A nanobody against a gene transfer agent protein from Paracoccaceae

The target is a gene transfer agent family protein from Paracoccaceae, possibly one domain of a longer chain. Gene transfer agents are phage-like particles that some bacteria use to pass DNA between cells. The binder is a nanobody, a single antibody domain that meets its target mainly through three loops, CDR1, CDR2 and CDR3. Residues are numbered sequentially along each chain, not by an antibody scheme.

Target sequence: MANKIKGDVTLTHGGRTYTLRLDMNALADFEGSTGRNALEVFAAERMSITDMRALLHAGLQSRHEGLTLREAGEILQSNMGALGEAIVAAFPEADAGNGAPAEKARR

Starting nanobody: QVQLAESGGGLVQPGGSLRLSCSASGGLSDIYLLGWYRQAPGKQRELVASIGTYDPDRTNYADSVKGRFTISRDNVEKRVYLEMNNLKPEDTAVYYCNAKGLLSSYWGQGTQVTVSS

The nanobody sits on a largely nonpolar helical surface of the target. Met80, Gly81, Gly84, Val88 and Ala89 offer greasy side chains and small, close-packed spots, Met52 adds another hydrophobic patch, and Glu85 places a negative charge in the middle. Arg46 lies in a loop at the edge.

In the starting design, CDR1 places Asp30 on Met80 and Tyr32 on Gly84 and Val88, while the backbone of Ser29 hydrogen-bonds to that of Gly81. In CDR2, Tyr54 covers Gly81, Ala82 and Glu85, and Arg58 lies on Ala89. In CDR3, Leu102 and Leu103 fill the area around Met52. Every structure and outcome here is computed, not measured, so the binding effects are predictions that may prove mistaken. Each candidate is compared with the incumbent, the best design so far.

The first candidate is Y32W + R58E + S104D. Tyr32 touches target Gly84 and Val88, Arg58 touches Ala89, and Ser104 in CDR3 only grazes Arg46. The candidate scores below the incumbent, which stays. Its new contacts cannot be placed reliably. One plausible factor is R58E, which puts a negative charge on a surface that already carries Glu85, but the three mutations are not separated.

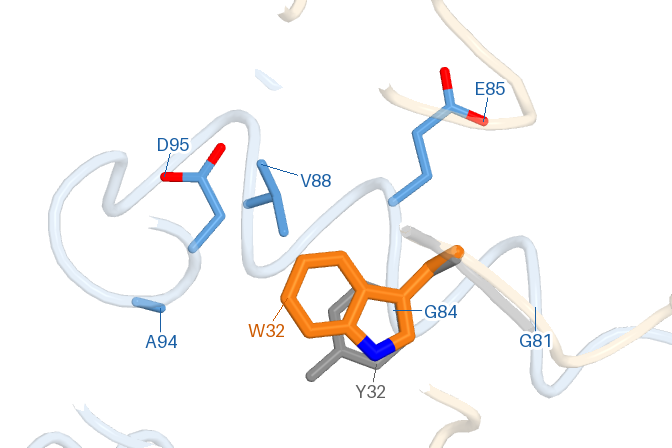
Y32W modelled onto the earlier pose, with the old side chain gray, the new one orange, and target residues including Gly84, Glu85 and Val88 blue. These views use one predicted model apiece and draw its polar contacts as dashes; the text counts only contacts that most of the models share.

The next candidate is a single mutation, L103F. Leu103 in CDR3 rests on target Met52 and Met80, and its backbone hydrogen-bonds to Arg46. Predicted affinity decreases, so leucine remains. Phenylalanine is also hydrophobic, so polarity is not the problem; its larger ring may fit poorly in this pose, though the modelled contacts are too uncertain to show it.

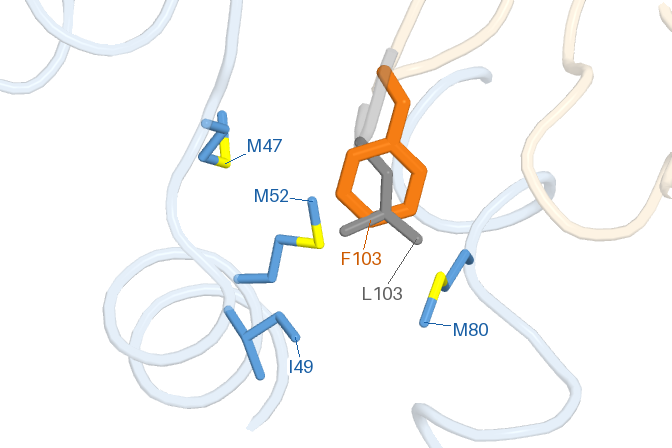
L103F beside target residues Met47, Ile49, Met52 and Met80.

L28S + D30V + R58K follows. Leu28 in CDR1 has no lasting contact with the target, Asp30 lies on Met80, and Arg58 lies on Ala89. Computed binding goes down and the incumbent is kept. R58K preserves the positive charge and D30V adds a greasy side chain near a methionine, so simple chemistry does not explain the loss, and no dependable contacts are available to settle it.

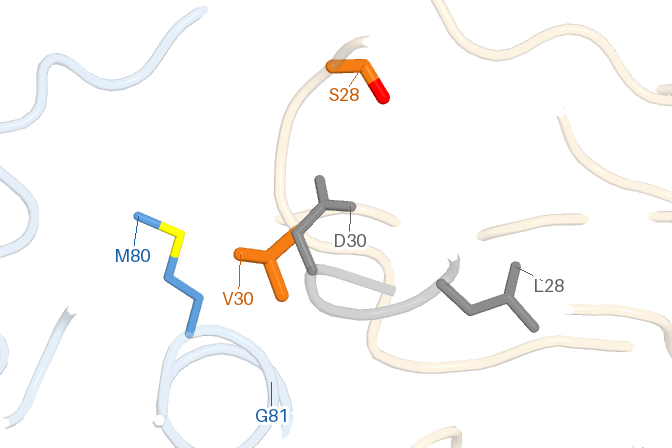
D30V and L28S near target residues Met80 and Gly81.

In D30I + L102I + S105R, Asp30 again starts on Met80. Leu102 in CDR3 touches Met52, Leu83 and Gly84 and shares a backbone hydrogen bond with Met47, while Ser105 makes no lasting contact. This candidate scores below the incumbent and is set aside. Isoleucine is as hydrophobic as leucine but branches closer to the backbone, which may suit the Leu102 site less well; the other two mutations could equally be responsible.

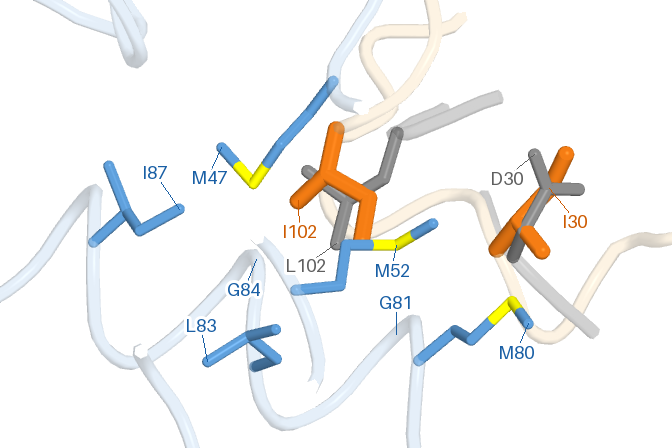
L102I and D30I with target residues including Met52, Met80, Leu83 and Gly84.

Y54D stands alone. Tyr54, in CDR2, covers target Gly81, Ala82 and Glu85. Predicted affinity decreases, and tyrosine stays. Because nothing else changes, the loss belongs to this mutation. Aspartate gives up the aromatic ring and brings a negative charge towards Glu85, so lost packing and repulsion are both likely.

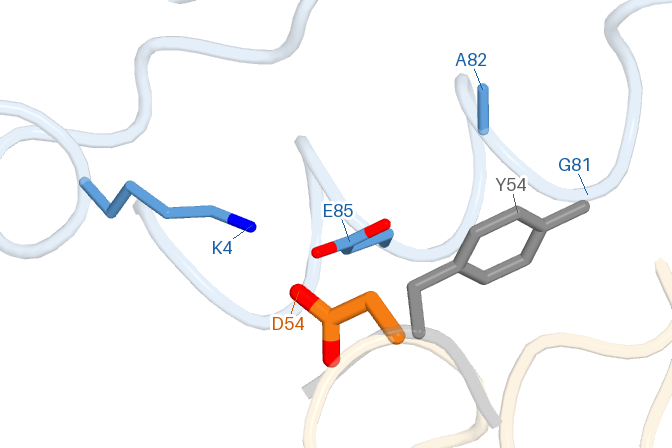
Y54D modelled onto the earlier pose, near target residues Gly81, Ala82 and Glu85.

The candidate D30T + Y32S + L102F alters three contact residues: Asp30 on Met80, Tyr32 on Gly84 and Val88, and Leu102 on Met52, Leu83 and Gly84. Computed binding goes down, leaving the incumbent in place. The interface is not resolved well enough to apportion blame. Y32S removes an aromatic ring from the helix, which probably costs packing.

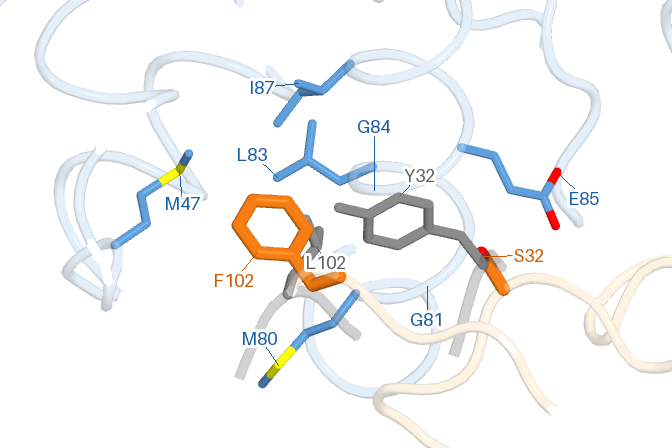
L102F and Y32S with target residues including Met80, Leu83, Gly84 and Glu85.

D30F + L33A changes two CDR1 positions. Asp30 contacts Met80, and Leu33 has only a slight touch on target Asp95. The candidate scores below the incumbent and is not adopted. A greasy ring might be expected to suit Met80, yet the pair does not improve, and without a trustworthy pose the cause remains open.

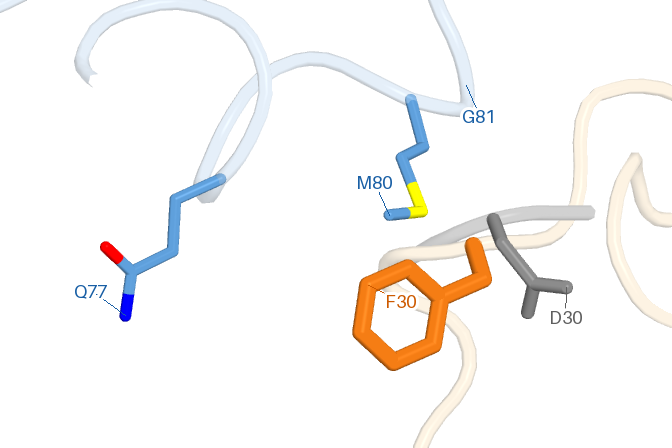
D30F beside target residues Gln77, Met80 and Gly81.

Y32N + S105N comes next. Tyr32 lies against target Gly84 and Val88; Ser105 has no stable partner. Predicted affinity decreases, so neither mutation is carried forward. Asparagine is smaller and more polar than tyrosine, which likely suits Val88 less well, although S105N also contributes an unknown share.

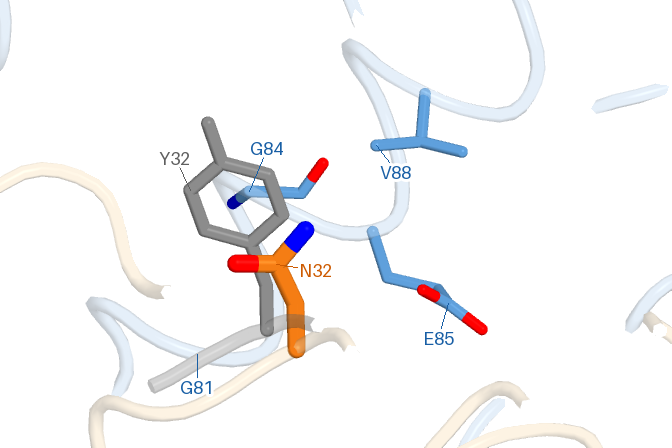
Y32N near target residues Gly81, Gly84, Glu85 and Val88.

L33I + D55E + G101D touches three lightly engaged positions. Leu33 brushes Asp95, Asp55 in CDR2 brushes Glu85, and Gly101 in CDR3 touches nothing steadily. The candidate scores level with the incumbent, which is retained. Ile33 and Asp101 have no lasting contacts, and Glu55 still only brushes Glu85. Leu102 gains Met80, while Ser29 loses its backbone hydrogen bond to Gly81. D55E keeps the same charge, in line with so little change.

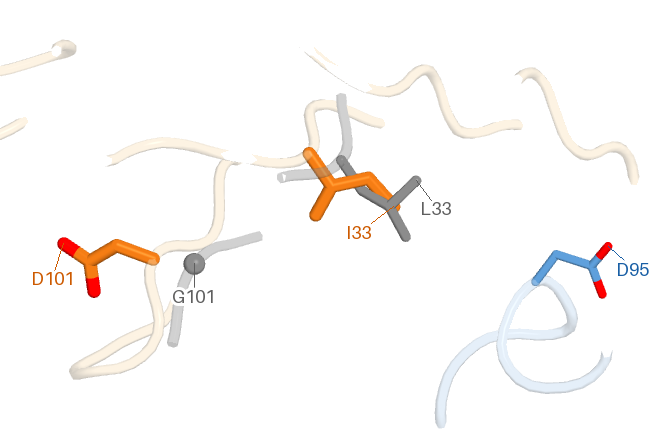
L33I and G101D, with target residue Asp95 drawn.

With D30Q + S50Y, Asp30 begins on Met80 and Ser50, in CDR2, has a marginal touch on Asp95. Computed binding goes down and the incumbent holds. No reliable contacts emerge for either new residue. S50Y adds considerable bulk where serine was small, a possible source of crowding, but D30Q may matter as much.

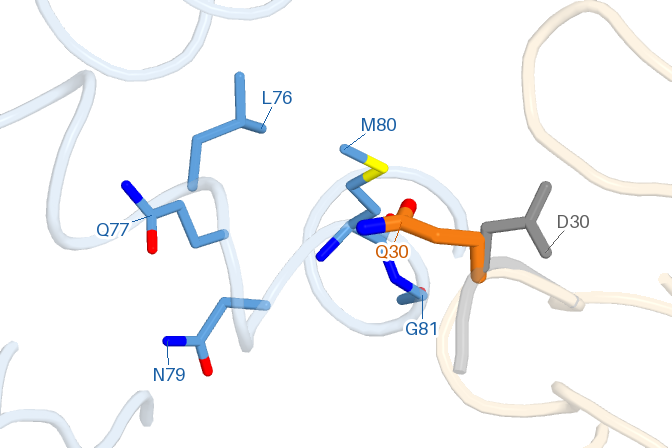
D30Q modelled onto the earlier pose, with target residues including Gln77, Asn79, Met80 and Gly81.

D55N is tested by itself. Asp55 makes only a light contact with target Glu85. The candidate scores above the incumbent and replaces it, so Asn55 is carried forward. The contact itself looks the same. What changes is charge: neutral asparagine replaces a negative aspartate beside a negative glutamate, probably easing repulsion.

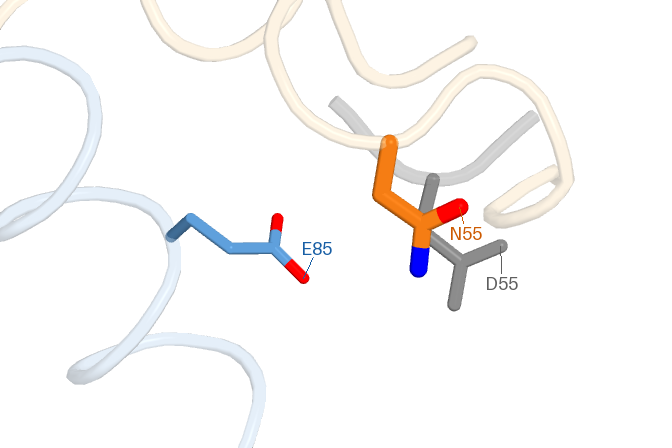
D55N facing target residue Glu85.

R58Q + S104Y + Y106F is built on that new incumbent. Here Arg58 reaches Glu85, Val88 and Ala89 and forms a salt bridge with Glu85; Ser104 skims Arg46, and Tyr106 in CDR3 lacks a steady contact. Predicted affinity decreases by a large margin, and the incumbent stays. Uncharged glutamine cannot replace the salt bridge, a likely part of the loss, though the other two mutations are not ruled out.

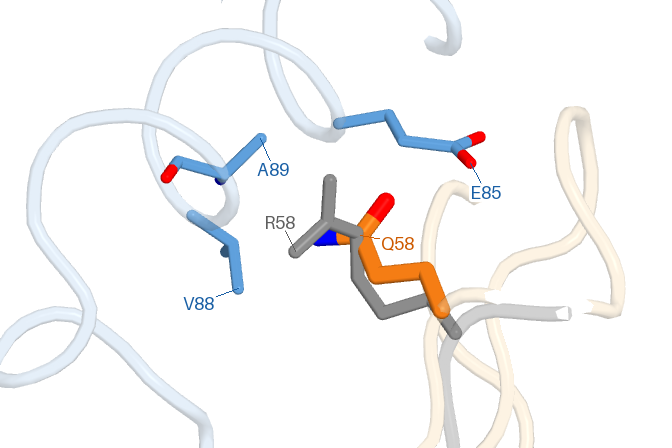
R58Q near target residues Glu85, Val88 and Ala89.

T53A + L103F + S105D brings phenylalanine back to position 103, now in company. Leu103 sits on Met52 and Met80, while Thr53 in CDR2 and Ser105 have no stable contacts. This candidate scores above the incumbent, and all three mutations are carried forward. The pose shifts. Phe103 keeps both methionines, the backbone of Ala53 hydrogen-bonds to Glu85, Ser29 gains Ser78 and a backbone bond to Met80, and Tyr32 gains Glu85. In exchange, Leu33 loses Asp95, Tyr54 loses its packing on Glu85, and Arg58 loses Val88. The altered pose may accommodate the ring that scored poorly alone, but the gain belongs to the group.

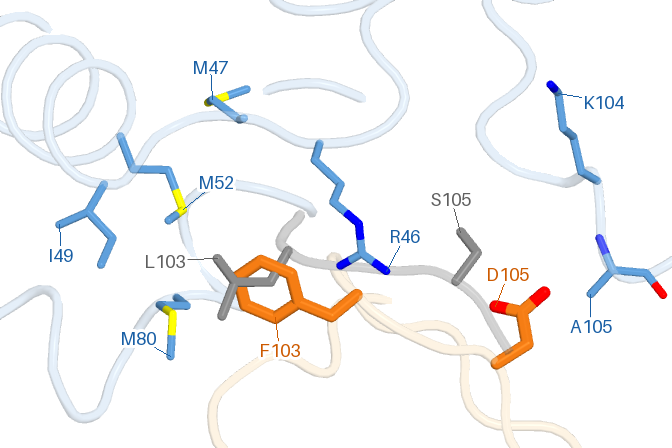
L103F and S105D with target residues including Arg46, Met52 and Met80.

L33S + L102M follows. Leu33 no longer has a lasting contact, and Leu102 touches Met80 and Gly84. Computed binding goes up, so both mutations join the incumbent. Ser33 still touches nothing steadily, whereas Met102 keeps both contacts and adds Met52. Methionine's long, unbranched, hydrophobic side chain plausibly suits this patch, but L33S has not been tested apart from it.

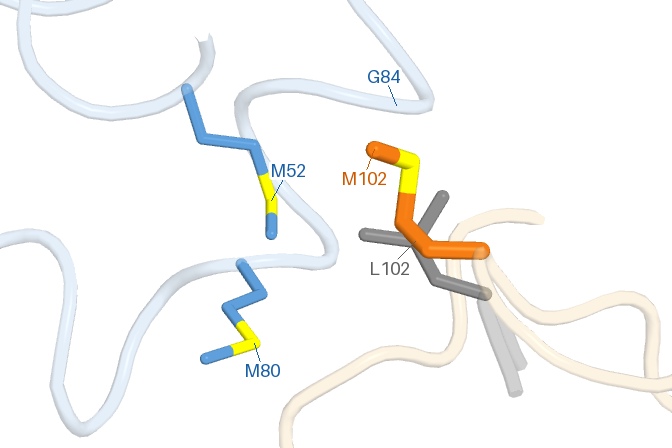
L102M among target residues Met52, Met80 and Gly84.

Y54R is another single mutation. In the present pose Tyr54 covers Val9, Leu11, Asn79, Gly81 and Ala82, hydrogen-bonds to Asn79, and makes a backbone hydrogen bond to Glu85. The candidate scores far below the incumbent, and tyrosine is kept. Arg54 retains only Gly81 and Ala82. The pose shifts: Ser29 loses Ser78 and its bond to Met80, Ala53 loses its bond to Glu85, and Met102 gains Leu83. A charged chain is probably a poor substitute for an aromatic ring on these nonpolar residues.

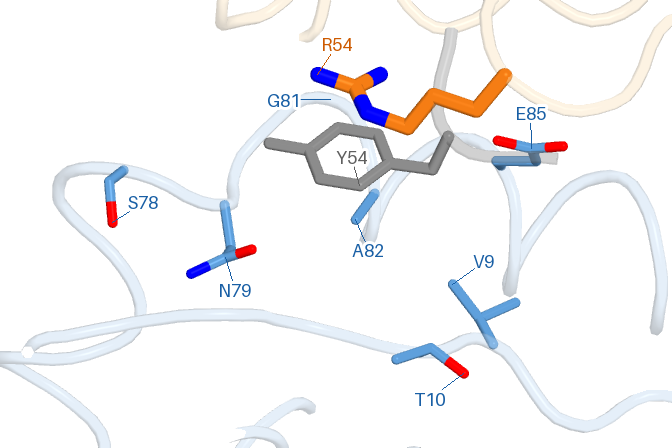
Y54R with target residues including Val9, Asn79, Gly81 and Glu85.

I31E + N55S affects CDR1 and CDR2. Ile31 lightly touches Gly81, and the backbone of Asn55 hydrogen-bonds to Glu85. Predicted affinity decreases greatly, so the incumbent remains. The new contacts are unclear. I31E swaps a greasy side chain for a negative one near a mostly nonpolar surface, a likely penalty, but the effect of N55S cannot be separated.

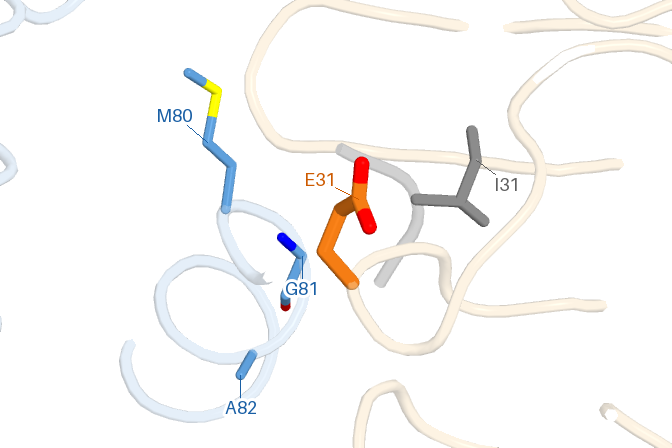
I31E modelled onto the earlier pose, near target residues Met80, Gly81 and Ala82.

For Y32F + G52I + Y54M, the starting contacts are broad. Tyr32 touches Gly81, Gly84, Glu85 and Val88; Gly52 in CDR2 just meets Glu85; Tyr54 has the wide contacts and hydrogen bonds described above. Computed binding goes down sharply, and nothing is adopted. Y54M removes a ring and the hydroxyl that can hydrogen-bond, which may account for some of the drop, with the remainder unassigned.

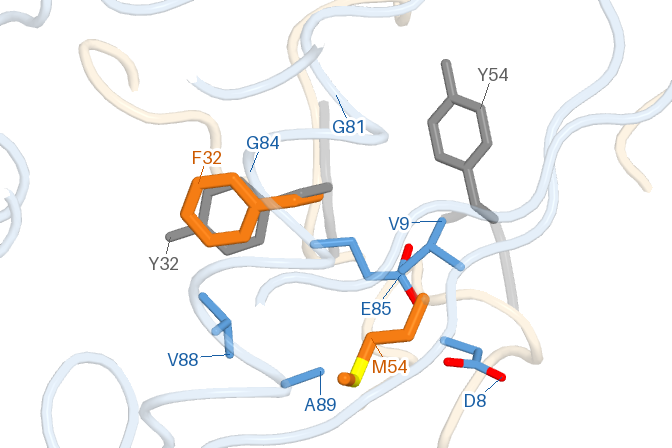
Y54M and Y32F modelled onto the earlier pose, with target residues including Val9, Gly84, Glu85 and Val88.

Y32S + M102H + F103Q alters three well-used positions. Tyr32 has the four contacts just listed, Met102 touches Met52, Met80 and Gly84, and Phe103 touches Arg46, Met52 and Met80. The candidate scores far below the incumbent, which is unchanged. All three replacements are more polar, probably a poor match for the methionine-rich patch, although their separate costs are unknown.

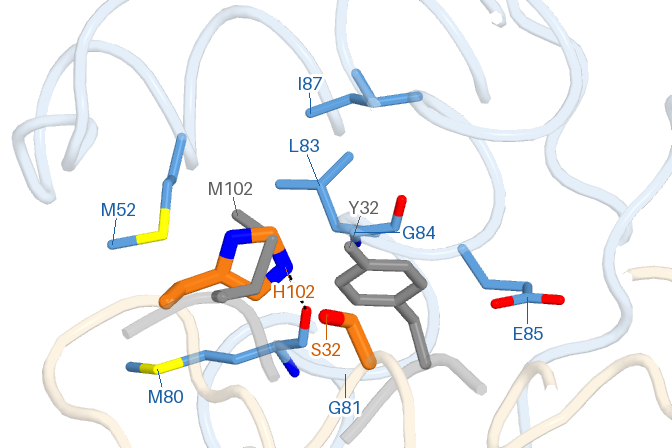
Y32S and M102H with target residues including Met52, Met80, Gly84 and Glu85.

A53N + Y54F pairs neighbors in CDR2. Ala53 contributes a backbone hydrogen bond to Glu85, and Tyr54 combines its broad packing with a hydrogen bond to Asn79. Predicted affinity decreases, and the incumbent stands. Asn53 keeps its backbone bond. Phe54 keeps Val9, Gly81, Ala82 and the backbone bond to Glu85, but loses Leu11 and Asn79. Phenylalanine has no hydroxyl, so the missing hydrogen bond is a likely cost, with A53N a possible contributor.

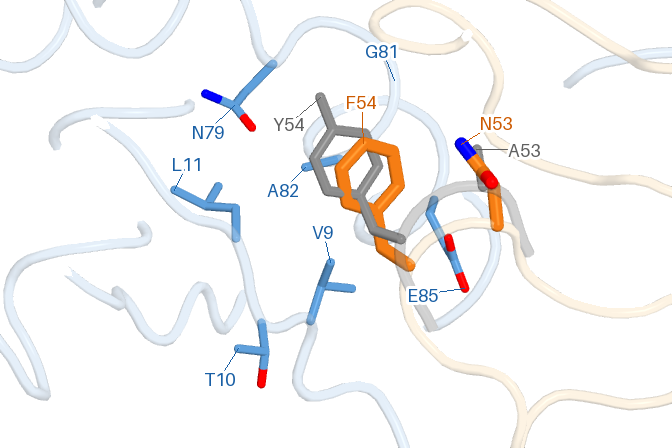
Y54F and A53N with target residues including Val9, Leu11, Asn79 and Glu85.

The overall best is therefore the incumbent carrying L33S + T53A + D55N + L102M + L103F + S105D. It scores far above the starting design, and its interface is predicted with moderate confidence.

Final nanobody: QVQLAESGGGLVQPGGSLRLSCSASGGLSDIYSLGWYRQAPGKQRELVASIGAYNPDRTNYADSVKGRFTISRDNVEKRVYLEMNNLKPEDTAVYYCNAKGMFSDYWGQGTQVTVSS

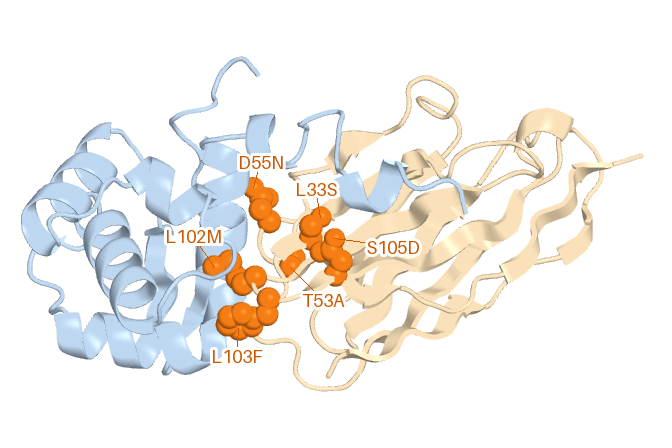
The whole complex, with the target pale blue, the nanobody pale orange, and the side chains that differ from the start shown as orange spheres.

The predictions favor a binder that covers the target's nonpolar helix surface while respecting the charge of Glu85. Position 54 has the clearest support: it wants tyrosine, whose ring spans Val9, Leu11, Gly81 and Ala82 and which also hydrogen-bonds to Asn79. Aspartate and arginine each lower the prediction alone, and phenylalanine and methionine do so in company. Position 32 also seems to want tyrosine, against Gly84 and Val88, though every replacement there came with others.

Around Met52 and Met80, CDR3 is best served by hydrophobic side chains. Methionine at 102 belongs to an improved pair. Phenylalanine at 103 depends on context, falling short alone at first but joining a successful group later. Polar replacements at these two positions appear only in a combination that loses heavily.

Near Glu85, the predictions favor neutral asparagine at 55 and arginine at 58, where a salt bridge is possible. Added negative charge is best avoided there, and even lysine at 58 has not helped in the combination tried. Asp30, on Met80, is worth keeping for now: all five replacements accompanied losses, though none was tested alone and the contacts do not explain why.